The surface this nanobody covered on its target, a bacterial PPC domain-containing protein, was a stretch of strands and adjoining loops, where exposed hydrophobic side chains lay among charged groups and accessible backbone.

Target sequence: MKSKKFGDKIVVRIDKGEDVLSILKKVCEDNSIRAGTVQGIGALSKAEIGLIDLKTKQYKTRKLEGIYEVTSLLGNITIMNDEVRLHIHITLSDDDCNTMGGHLFMGEVGVTCEVIITEMDADIGRKLDAELGVNLLDF

Starting nanobody: QVQLQESGGGLVQAGGSLRLSCAASGSIDDSYQIGWYRQAPGKQRELVAVIQGRQTSYADSVKGRFTISRDNAKNTVYLQMDSLRPEDTAVYYCNAQTEKGGLHNYWGQGTQVTVSS

Modelled complex:
Amino acid sequence: MKSKKFGDKIVVRIDKGEDVLSILKKVCEDNSIRAGTVQGIGALSKAEIGLIDLKTKQYKTRKLEGIYEVTSLLGNITIMNDEVRLHIHITLSDDDCNTMGGHLFMGEVGVTCEVIITEMDADIGRKLDAELGVNLLDF
Amino acid sequence: QVQLQESGGGLVQAGGSLRLSCAASGSIDDSYQIGWYRQAPGKQRELVAVIQGRQTSYADSVKGRFTISRDNAKNTVYLQMDSLRPEDTAVYYCNAQTEKGGLHNYWGQGTQVTVSS
């Protein structure tokens, strides 16, 4: 990967074979980012996406293999238990332009992935919620 | 890989107390959300309490009566259940999940709690 900071923004190029979440977490840690936004486009060769089941409080996921176009990658950066926490939703297109999306659990870059991180000067956390089974923004 | 073993279930009178234990084998760090779920006969499994790092949260039905805690040295999570009611009768399951390196999700085999009136 390659990254460069321009003011409150970091441009990140994630290279083929790298995991989107692992790389973005490393970039946040290396730049001491505690809060912010994430936006990007690119292509993945593998992905795990899903959504919470409100009855079971467990995620339902789907594992994808093959080249998928990342038409949107959107998320936020918070701190939970003194660690960076990324919350990213993604929309993917296949070679027929059919789309699917969800919460991103893993994404291996298939060609390139281009991400901009915008740092916020704020302390934004996460709070467990047993009724919903998710971690809510805490500010 | 993580394996979970519950213990501490049993028969107790209403108003009594039990402490459930969930011993983990394998590495559990602060990225893991560890929870207690329960399933009564004929009902869906429901989340009762959850811990991740220093944070805890409880279902409304057990707030003030149940306490989840973690002993990192013993790699064990506890559920202290006080003021037990017959409606707390269920199989209690330990769950550990993390999003680190993808979704990884582990379940114990369950322990029966029976609260008699």
């Amino acid at each position: 990967m390659k990254s460069k900071k321009f003011g409150d923004k970091i441009v990140v190029r994630i290279d083929k074979g790298e995991d989107v979440l692992s790389i973005l977490k490393k970039v946040c840690e290396d730049n001491s980012i505690r809060a912010g936004t994430v936006q990007g486009i690119g292509a993945l060769s593998k992905a795990e996406i899903g959504l919470i089941d409100l009855k079971t409080k467990q995620y339902k996921t789907r594992k994808l293999e093959g080249i998928y176009e990342v038409t949107s990658l959107l998320g936020n950066i918070t701190i939970m238990n003194d660690e960076v926490r990324l919350h990213i939703h993604i929309t993917l297109s296949d070679d027929d332009c059919n789309t699917m999306g969800g919460h991103l659990f893993m994404g291996e870059v298939g060609v390139t992935c281009e991400v901009i991180i915008t740092e916020m000067d704020a302390d934004i956390g996460r709070k467990l919620d047993a009724e919903l089974g998710v971690n809510l923004l805490d500010f | 890989q993580v394996q979970l073993q519950e213990s501490g279930g049993g028969l107790v009178q209403a108003g009594g107390s039990l402490r459930l234990s969930c011993a983990a084998s394998g590495s559990i760090d602060d990225s893991y959300q560890i929870g207690w779920y329960r399933q009564a006969p004929g009902k869906q499994r429901e989340l009762v309490a959850v811990i991740q790092g220093r944070q805890t949260s409880y279902a409304d039905s057990v707030k003030g009566r149940f306490t989840i805690s973690r002993d990192n040295a013993k790699n064990t999570v506890y559920l202290q259940m006080d003021s037990l009611r017959p409606e707390d009768t269920a199989v209690y399951y330990c769950n550990a999940q993390t999003e680190k390196g993808g979704l990884h999700n582990y379940w114990g085999q369950g322990t029966q709690v029976t609260v008699s009136s």

Every structure and outcome described here was computed, and none was measured. Residues are numbered sequentially along each chain, without an antibody numbering scheme.

At the start, the binder's CDR2 loop lay across the target's Met80, Asn81 and Leu128 to Ala130, while CDR3 reached the target's Glu48, Gln58 and Phe105. Each variant was made by editing the incumbent, the best binder so far.

## Positions 53 and 102

The first variant changed glycine 53 to proline and glycine 102 to isoleucine. These glycines had grazed the target, the former at Asn81 and the latter at Glu48, Phe105 and Met106. The edits were predicted to render the binder far less potent than the incumbent. No reliable pose emerged. Glycine permits backbone shapes that other residues resist, so either loop may have been distorted.

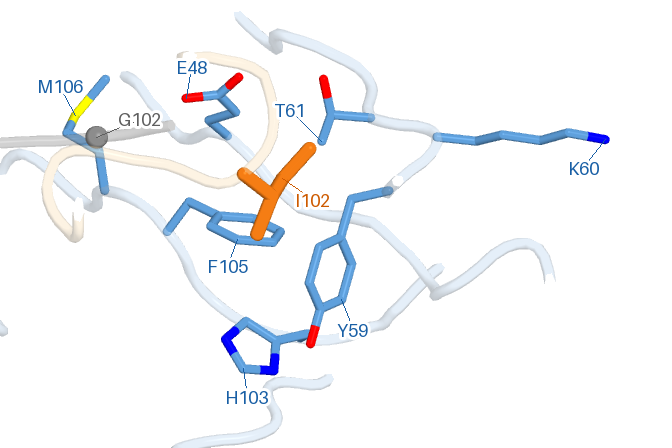
Glycine 102 to isoleucine, laid onto the earlier pose near target Glu48, Phe105 and Met106, with the old side chain gray, the new orange and target residues blue. In every panel, a dashed line is a polar contact in that particular model; the discussion ignores those that don't recur across predictions.

## Position 99

Glutamate 99 to threonine replaced a CDR3 residue that formed a salt bridge with the target's Arg85, hydrogen-bonded to its His103 and rested on its Phe105. Against the incumbent, this was predicted to leave a poorer binder. Thr99 kept only the Phe105 contact, probably being too short to reach the polar partners.

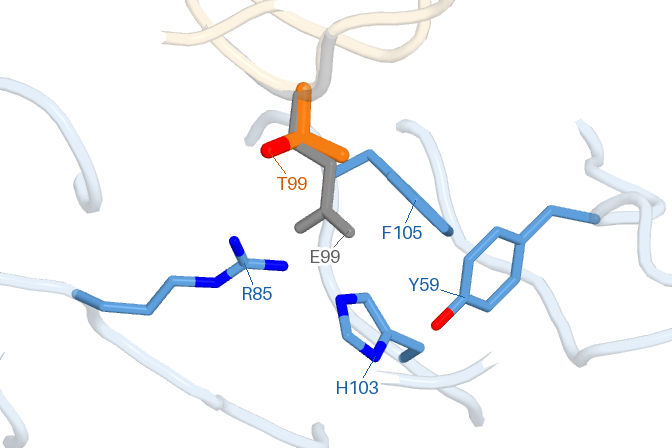
Glutamate 99 to threonine, with target Arg85, His103 and Phe105.

## Position 53

Next came glycine 53 to leucine, at the CDR2 position that brushed the target's Asn81. Following this edit, the modelled binder bound far more weakly. It could not be placed with confidence. As with proline, the turn may have needed glycine's flexibility or lacked room for a side chain.

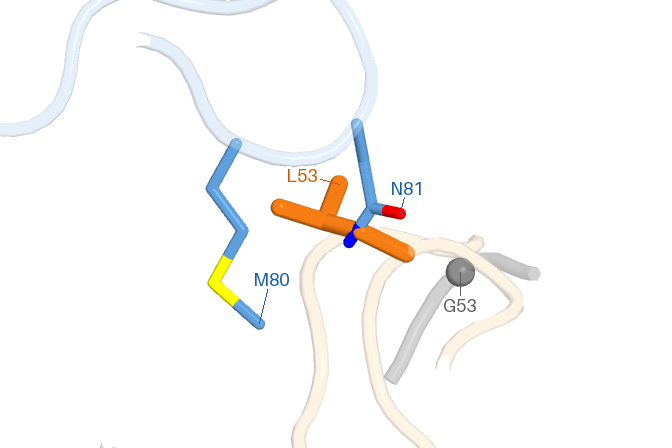
Glycine 53 to leucine, laid onto the earlier pose beside target Met80 and Asn81.

## Positions 30 and 33

In CDR1, aspartate 30 to serine accompanied glutamine 33 to arginine. Asp30 had only skimmed the target's Asn81, and Gln33 its Leu128 and Asn135. The sequence containing both was predicted to bind more tightly and became the incumbent.

Ser30 hydrogen-bonded to the target's Glu83, and Arg33 to the backbone of its Gly133. The binder's Gln97 also gained a bond to target Gln58. Removing a negative charge near a glutamate could have helped, as could arginine's long reach, but neither edit was tested alone.

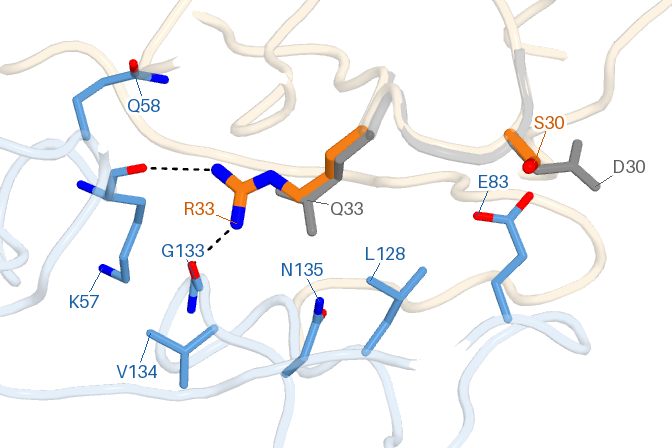
Glutamine 33 to arginine and aspartate 30 to serine, with target Glu83, Leu128 and Gly133.

## Position 103

Leucine 103 to tyrosine altered a CDR3 residue that lay against the target's Thr61 and Phe105 and bonded through its backbone to target Glu48. The edit was predicted to make the binder more potent, and it was carried forward.

Tyr103 kept those contacts, settled against the target's Tyr59 and hydrogen-bonded to that residue's backbone. A ring tipped with a hydroxyl seemed to suit a patch offering both aromatic surface and a polar partner. Nearby bonds shifted too, with the binder's Tyr37 moving to the backbone of target Thr56, and its Gln97 to that of target Lys57.

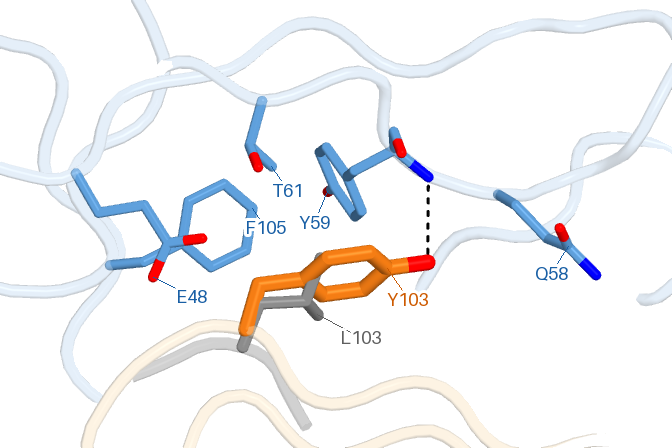
Leucine 103 to tyrosine, with target Glu48, Tyr59, Thr61 and Phe105.

## Positions 57 and 99

This variant combined serine 57 to tryptophan with glutamate 99 to valine. Ser57 had nestled along the target's Leu128 to Ala130, bonding to the Ala130 backbone, while Glu99 still engaged target His103 and Phe105. Against the incumbent, the predicted result was a poorer binder.

Trp57 touched the target's Ala130 and Glu131, and Val99 its Tyr59 and Phe105, but both hydrogen bonds were gone. The binder's Gln52 and Arg54 also let go of target Asn81, suggesting that the large ring had displaced CDR2.

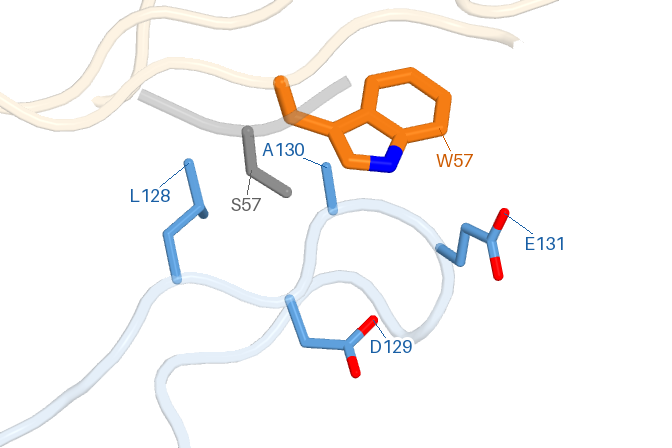
Serine 57 to tryptophan, with target Leu128 through Glu131.

## Positions 52 and 99

Glutamine 52 to lysine was paired with glutamate 99 to isoleucine. Gln52 had contacted the target's Met80 and Leu128 and hydrogen-bonded to its Asn81 and Asn135; Glu99 was bonded to target His103. Following these edits, predicted binding was far weaker.

Lys52 lost Leu128 and Asn135 and brought a positive charge close to the target's Arg85, while Ile99 kept only target Phe105. Repulsion plausibly added to the cost of the missing bonds.

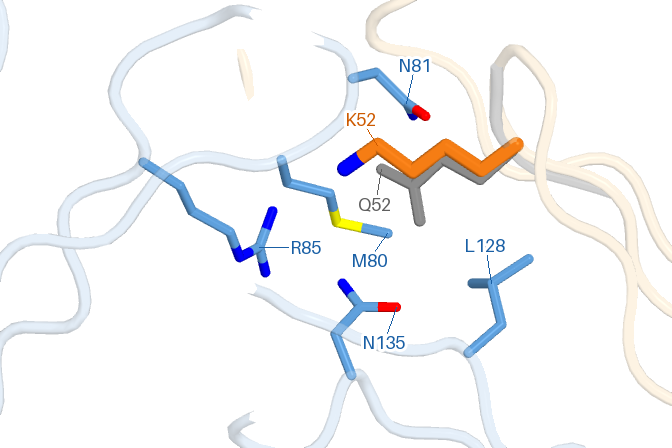
Glutamine 52 to lysine, with target Met80, Arg85, Leu128 and Asn135.

## Positions 57 and 102

Serine 57 to leucine and glycine 102 to isoleucine replaced small residues lying beside the target's Ala130 and Glu48, respectively. The sequence containing them was predicted to bind far more loosely. With no trustworthy pose to inspect, crowding at either site was only a possibility.

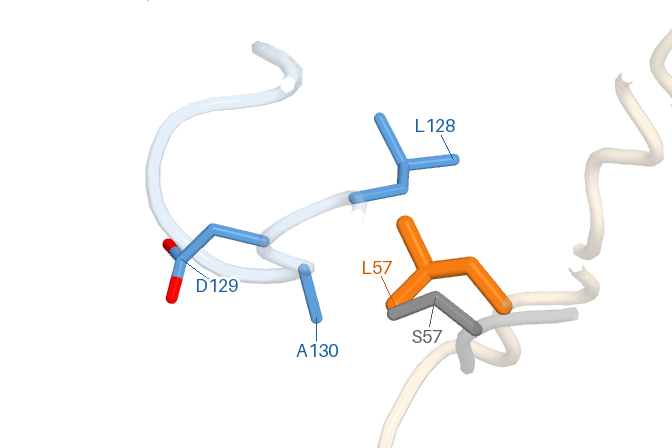
Serine 57 to leucine, with target Leu128, Asp129 and Ala130.

## Positions 57 and 58

Serine 57 to valine came with tyrosine 58 to tryptophan. Ser57 had bonded to the target's Ala130 backbone, whereas Tyr58 made only glancing contact with target Ala130 and Glu131. The pair was predicted to render the binder less potent.

Val57 touched only the target's Leu128, Trp58 remained peripheral, and the binder's Val50 lost contact with target Ala130. Valine has no hydroxyl, and losing that anchor may have loosened this edge.

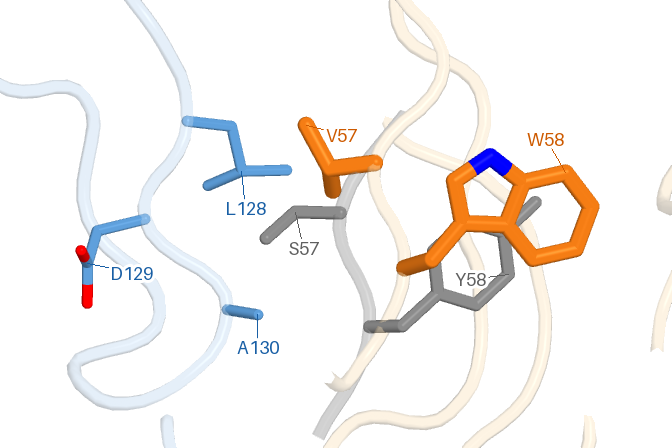
Serine 57 to valine and tyrosine 58 to tryptophan, with target Leu128 through Ala130.

## Positions 59 and 99

Alanine 59 to valine changed a residue at the fringe of the target's Ala130 and Glu131, and glutamate 99 to serine removed the partner of target His103. Predicted binding was about level with the incumbent, which stayed in place.

Val59 pressed against Ala130 and Glu131, while Ser99 retained only target Phe105. The added packing may have offset the lost bond, so glutamate did not appear indispensable.

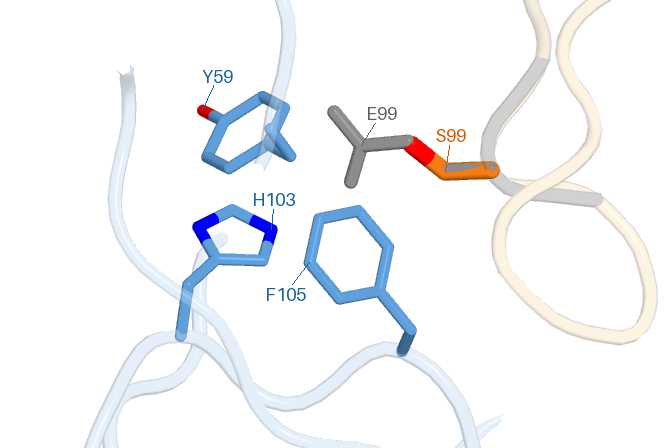
Glutamate 99 to serine, with target Tyr59, His103 and Phe105.

## Position 103 again

Tyrosine 103 to isoleucine removed the ring that lay against the target's Tyr59, Thr61 and Phe105. Following this edit, the binder was expected to bind more weakly. Ile103 still touched those residues but lost its hydrogen bonds to target Glu48 and Tyr59. Hydrophobic contact alone apparently could not match tyrosine.

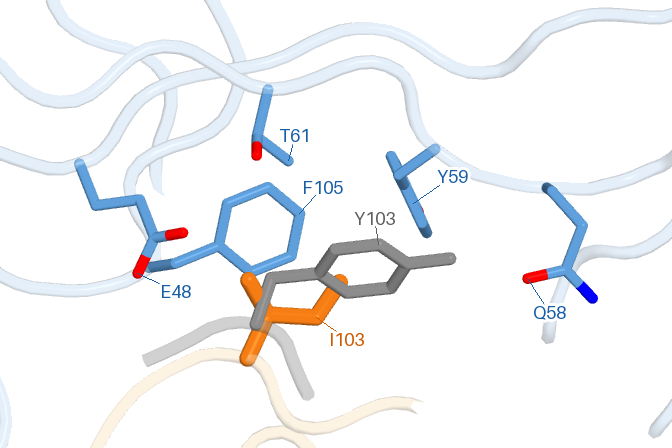
Tyrosine 103 to isoleucine, with target Glu48, Tyr59, Thr61 and Phe105.

## Positions 57 and 103

Serine 57 to phenylalanine and tyrosine 103 to glutamine replaced the residues bonded to the backbones of target Ala130 and Tyr59, respectively. The resulting sequence bound far more loosely in the model. Its placement was too uncertain to interpret, though disturbing both CDR2 and CDR3 may have left too little support.

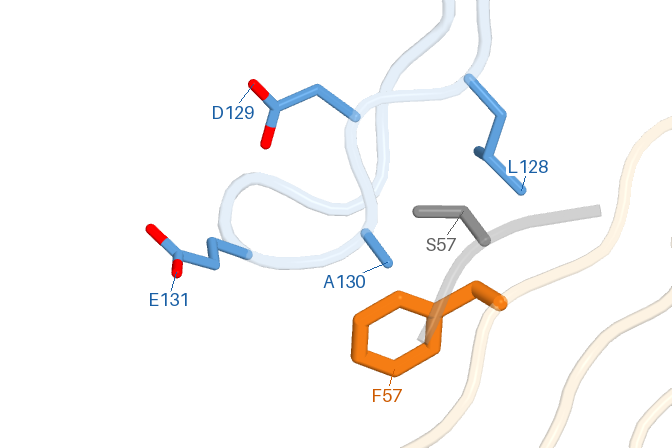
Serine 57 to phenylalanine, with target Leu128 through Glu131.

## Positions 99 and 103

Glutamate 99 to methionine and tyrosine 103 to proline altered residues that shared contact with the target's Phe105. They were predicted to render the binder far less potent. No dependable pose was found. Proline lacks both an aromatic ring and a backbone NH, and methionine is a poor hydrogen-bond partner, so either could have contributed.

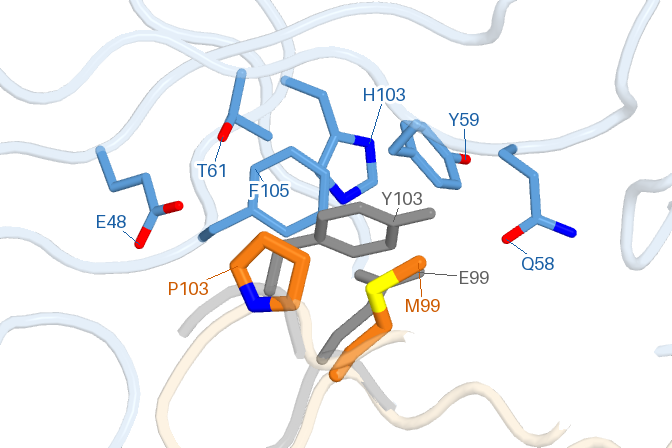
Tyrosine 103 to proline and glutamate 99 to methionine, with target Glu48, Tyr59, His103 and Phe105.

## Positions 54 and 103

Arginine 54 to serine joined tyrosine 103 to histidine. Arg54 had formed a salt bridge with the target's Asp82 and a backbone bond to its Asn81, while Tyr103 bonded to target Glu48 and Tyr59. Against the incumbent, this was predicted to leave a poorer binder.

Ser54 kept only the backbone bond. His103 in the binder preserved the packing and the Glu48 bond but missed the Tyr59 backbone, perhaps because histidine is shorter. Either loss could explain the decline.

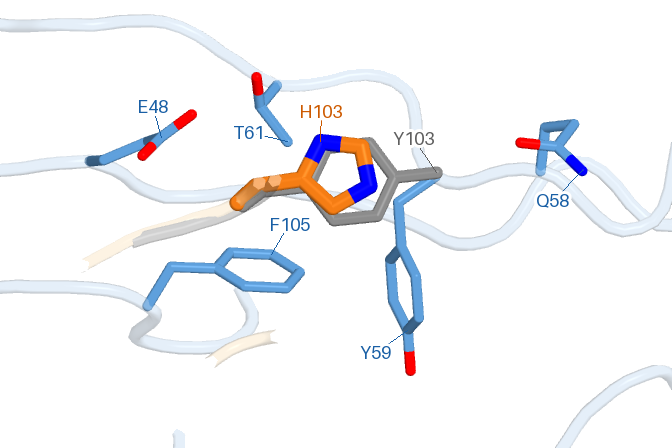
Tyrosine 103 to histidine, with target Glu48, Tyr59, Thr61 and Phe105.

## Positions 54 and 95

Arginine 54 to glutamate reversed the charge facing the target's Asp82, and asparagine 95 to leucine replaced a residue then only brushing target Gln58. Following these edits, computed binding was weaker.

Leu95 leaned on Gln58, but Glu54 lost the salt bridge, and the binder's Glu99 lost its bond to target His103. An acidic side chain was probably a poor neighbor for aspartate.

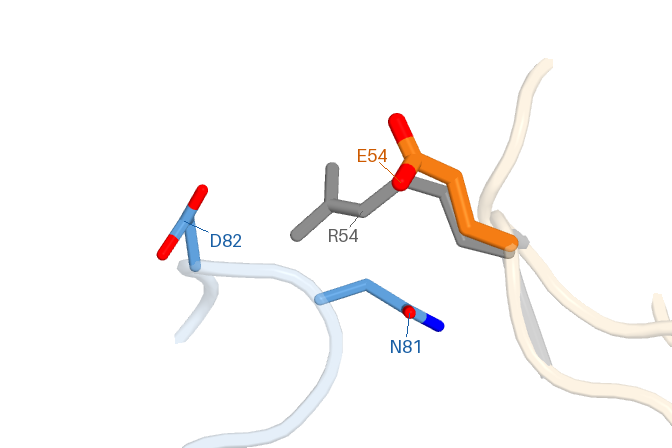
Arginine 54 to glutamate, with target Asn81 and Asp82.

## Position 97

Glutamine 97 to isoleucine removed a CDR3 hydrogen bond to the backbone of target Lys57. The sequence containing it was predicted to bind about as tightly as the incumbent and was not kept. Ile97 and the binder's Tyr37 both gained packing against target Gln58, apparently an even trade for the bond.

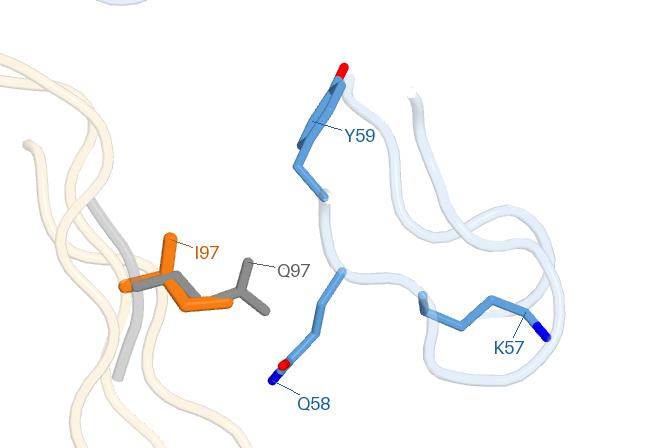
Glutamine 97 to isoleucine, with target Lys57, Gln58 and Tyr59.

## Positions 58 and 97

Here tyrosine 58 to proline accompanied glutamine 97 to isoleucine. Tyr58 had skirted the target's Ala130 and Glu131, and Gln97 had bonded to its Lys57 backbone. Together the edits were predicted to render the binder more potent, giving a new incumbent.

Ile97 and Tyr37 again closed around target Gln58, while the binder's Trp107 left it and its Asp60 regained packing with target Glu131. Since isoleucine alone had been neutral, proline or the combination likely made the difference. Pro58 hardly met the target, so its contacts did not explain the gain; it may have stiffened the backbone.

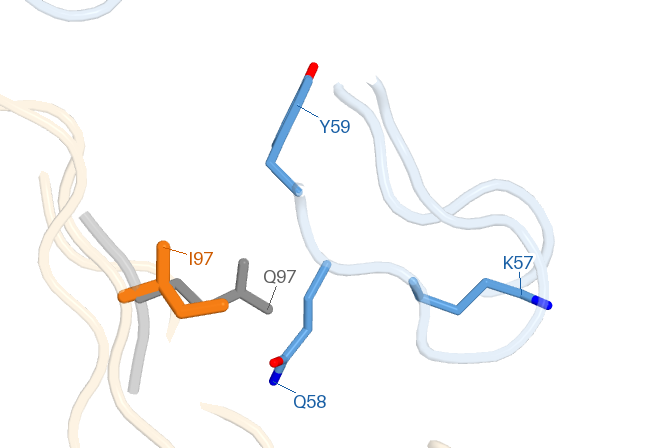
Glutamine 97 to isoleucine, with target Lys57, Gln58 and Tyr59.

## Position 102

Glycine 102 to serine added a small side chain where CDR3 passed lightly over the target's Glu48, Phe105 and Met106. Against the incumbent, this was predicted to leave a poorer binder.

Ser102 bonded to Glu48, but the binder's Ser30 and Glu99 lost their bonds to target Glu83 and His103. The loop may have depended on glycine's flexibility, which would also fit the isoleucine variants.

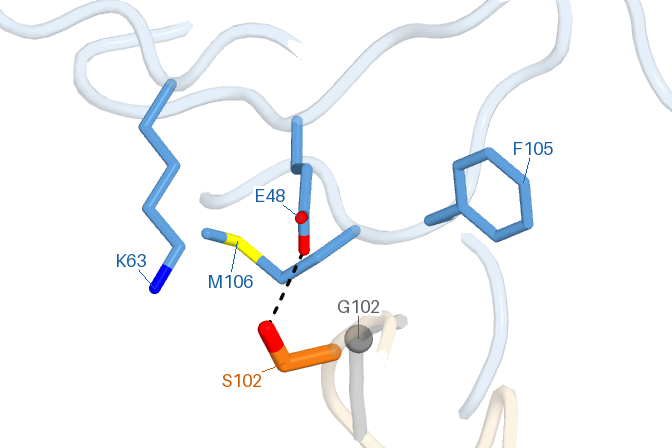
Glycine 102 to serine, with target Glu48, Phe105 and Met106.

## What the target wanted

The best design carried aspartate 30 to serine, glutamine 33 to arginine, tyrosine 58 to proline, glutamine 97 to isoleucine and leucine 103 to tyrosine. It had a confidently modelled interface and was predicted to bind far better than the start.

Final nanobody: QVQLQESGGGLVQAGGSLRLSCAASGSIDSSYRIGWYRQAPGKQRELVAVIQGRQTSPADSVKGRFTISRDNAKNTVYLQMDSLRPEDTAVYYCNAITEKGGYHNYWGQGTQVTVSS

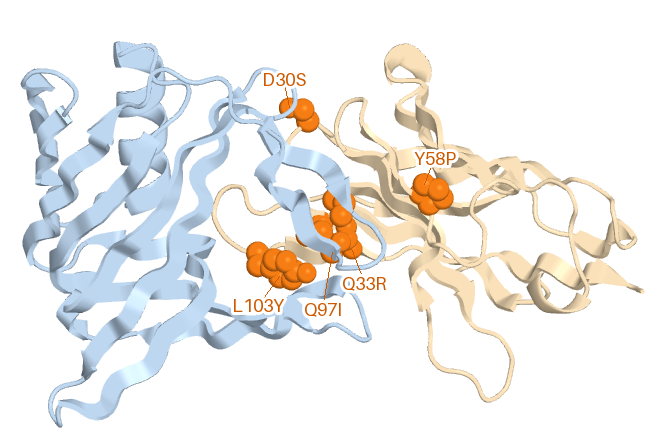
The final complex, with the target pale blue, the binder pale orange and side chains that differ from the start as orange spheres.

The predictions favored tyrosine at binder position 103, covering the target's Tyr59, Thr61 and Phe105 while bonding to its backbone. Glutamate at 99 was a useful partner for target His103, and the binder's Tyr37, Asn95, Ile97 and Asn105 surrounded target Gln58. Ser30 with Arg33 brought CDR1 into play, and Pro58 was favored alongside Ile97.

In CDR2, where the evidence came mostly from paired edits, the predictions favored neutral, polar glutamine at 52, arginine at 54 and a small hydroxyl at 57 against the target's Leu128 to Ala130 stretch. They argued against hydrophobic replacements at 57, positive charge near target Arg85, negative charge near target Asp82, and replacing the binder's Gly53 or Gly102, however little those glycines appeared to touch.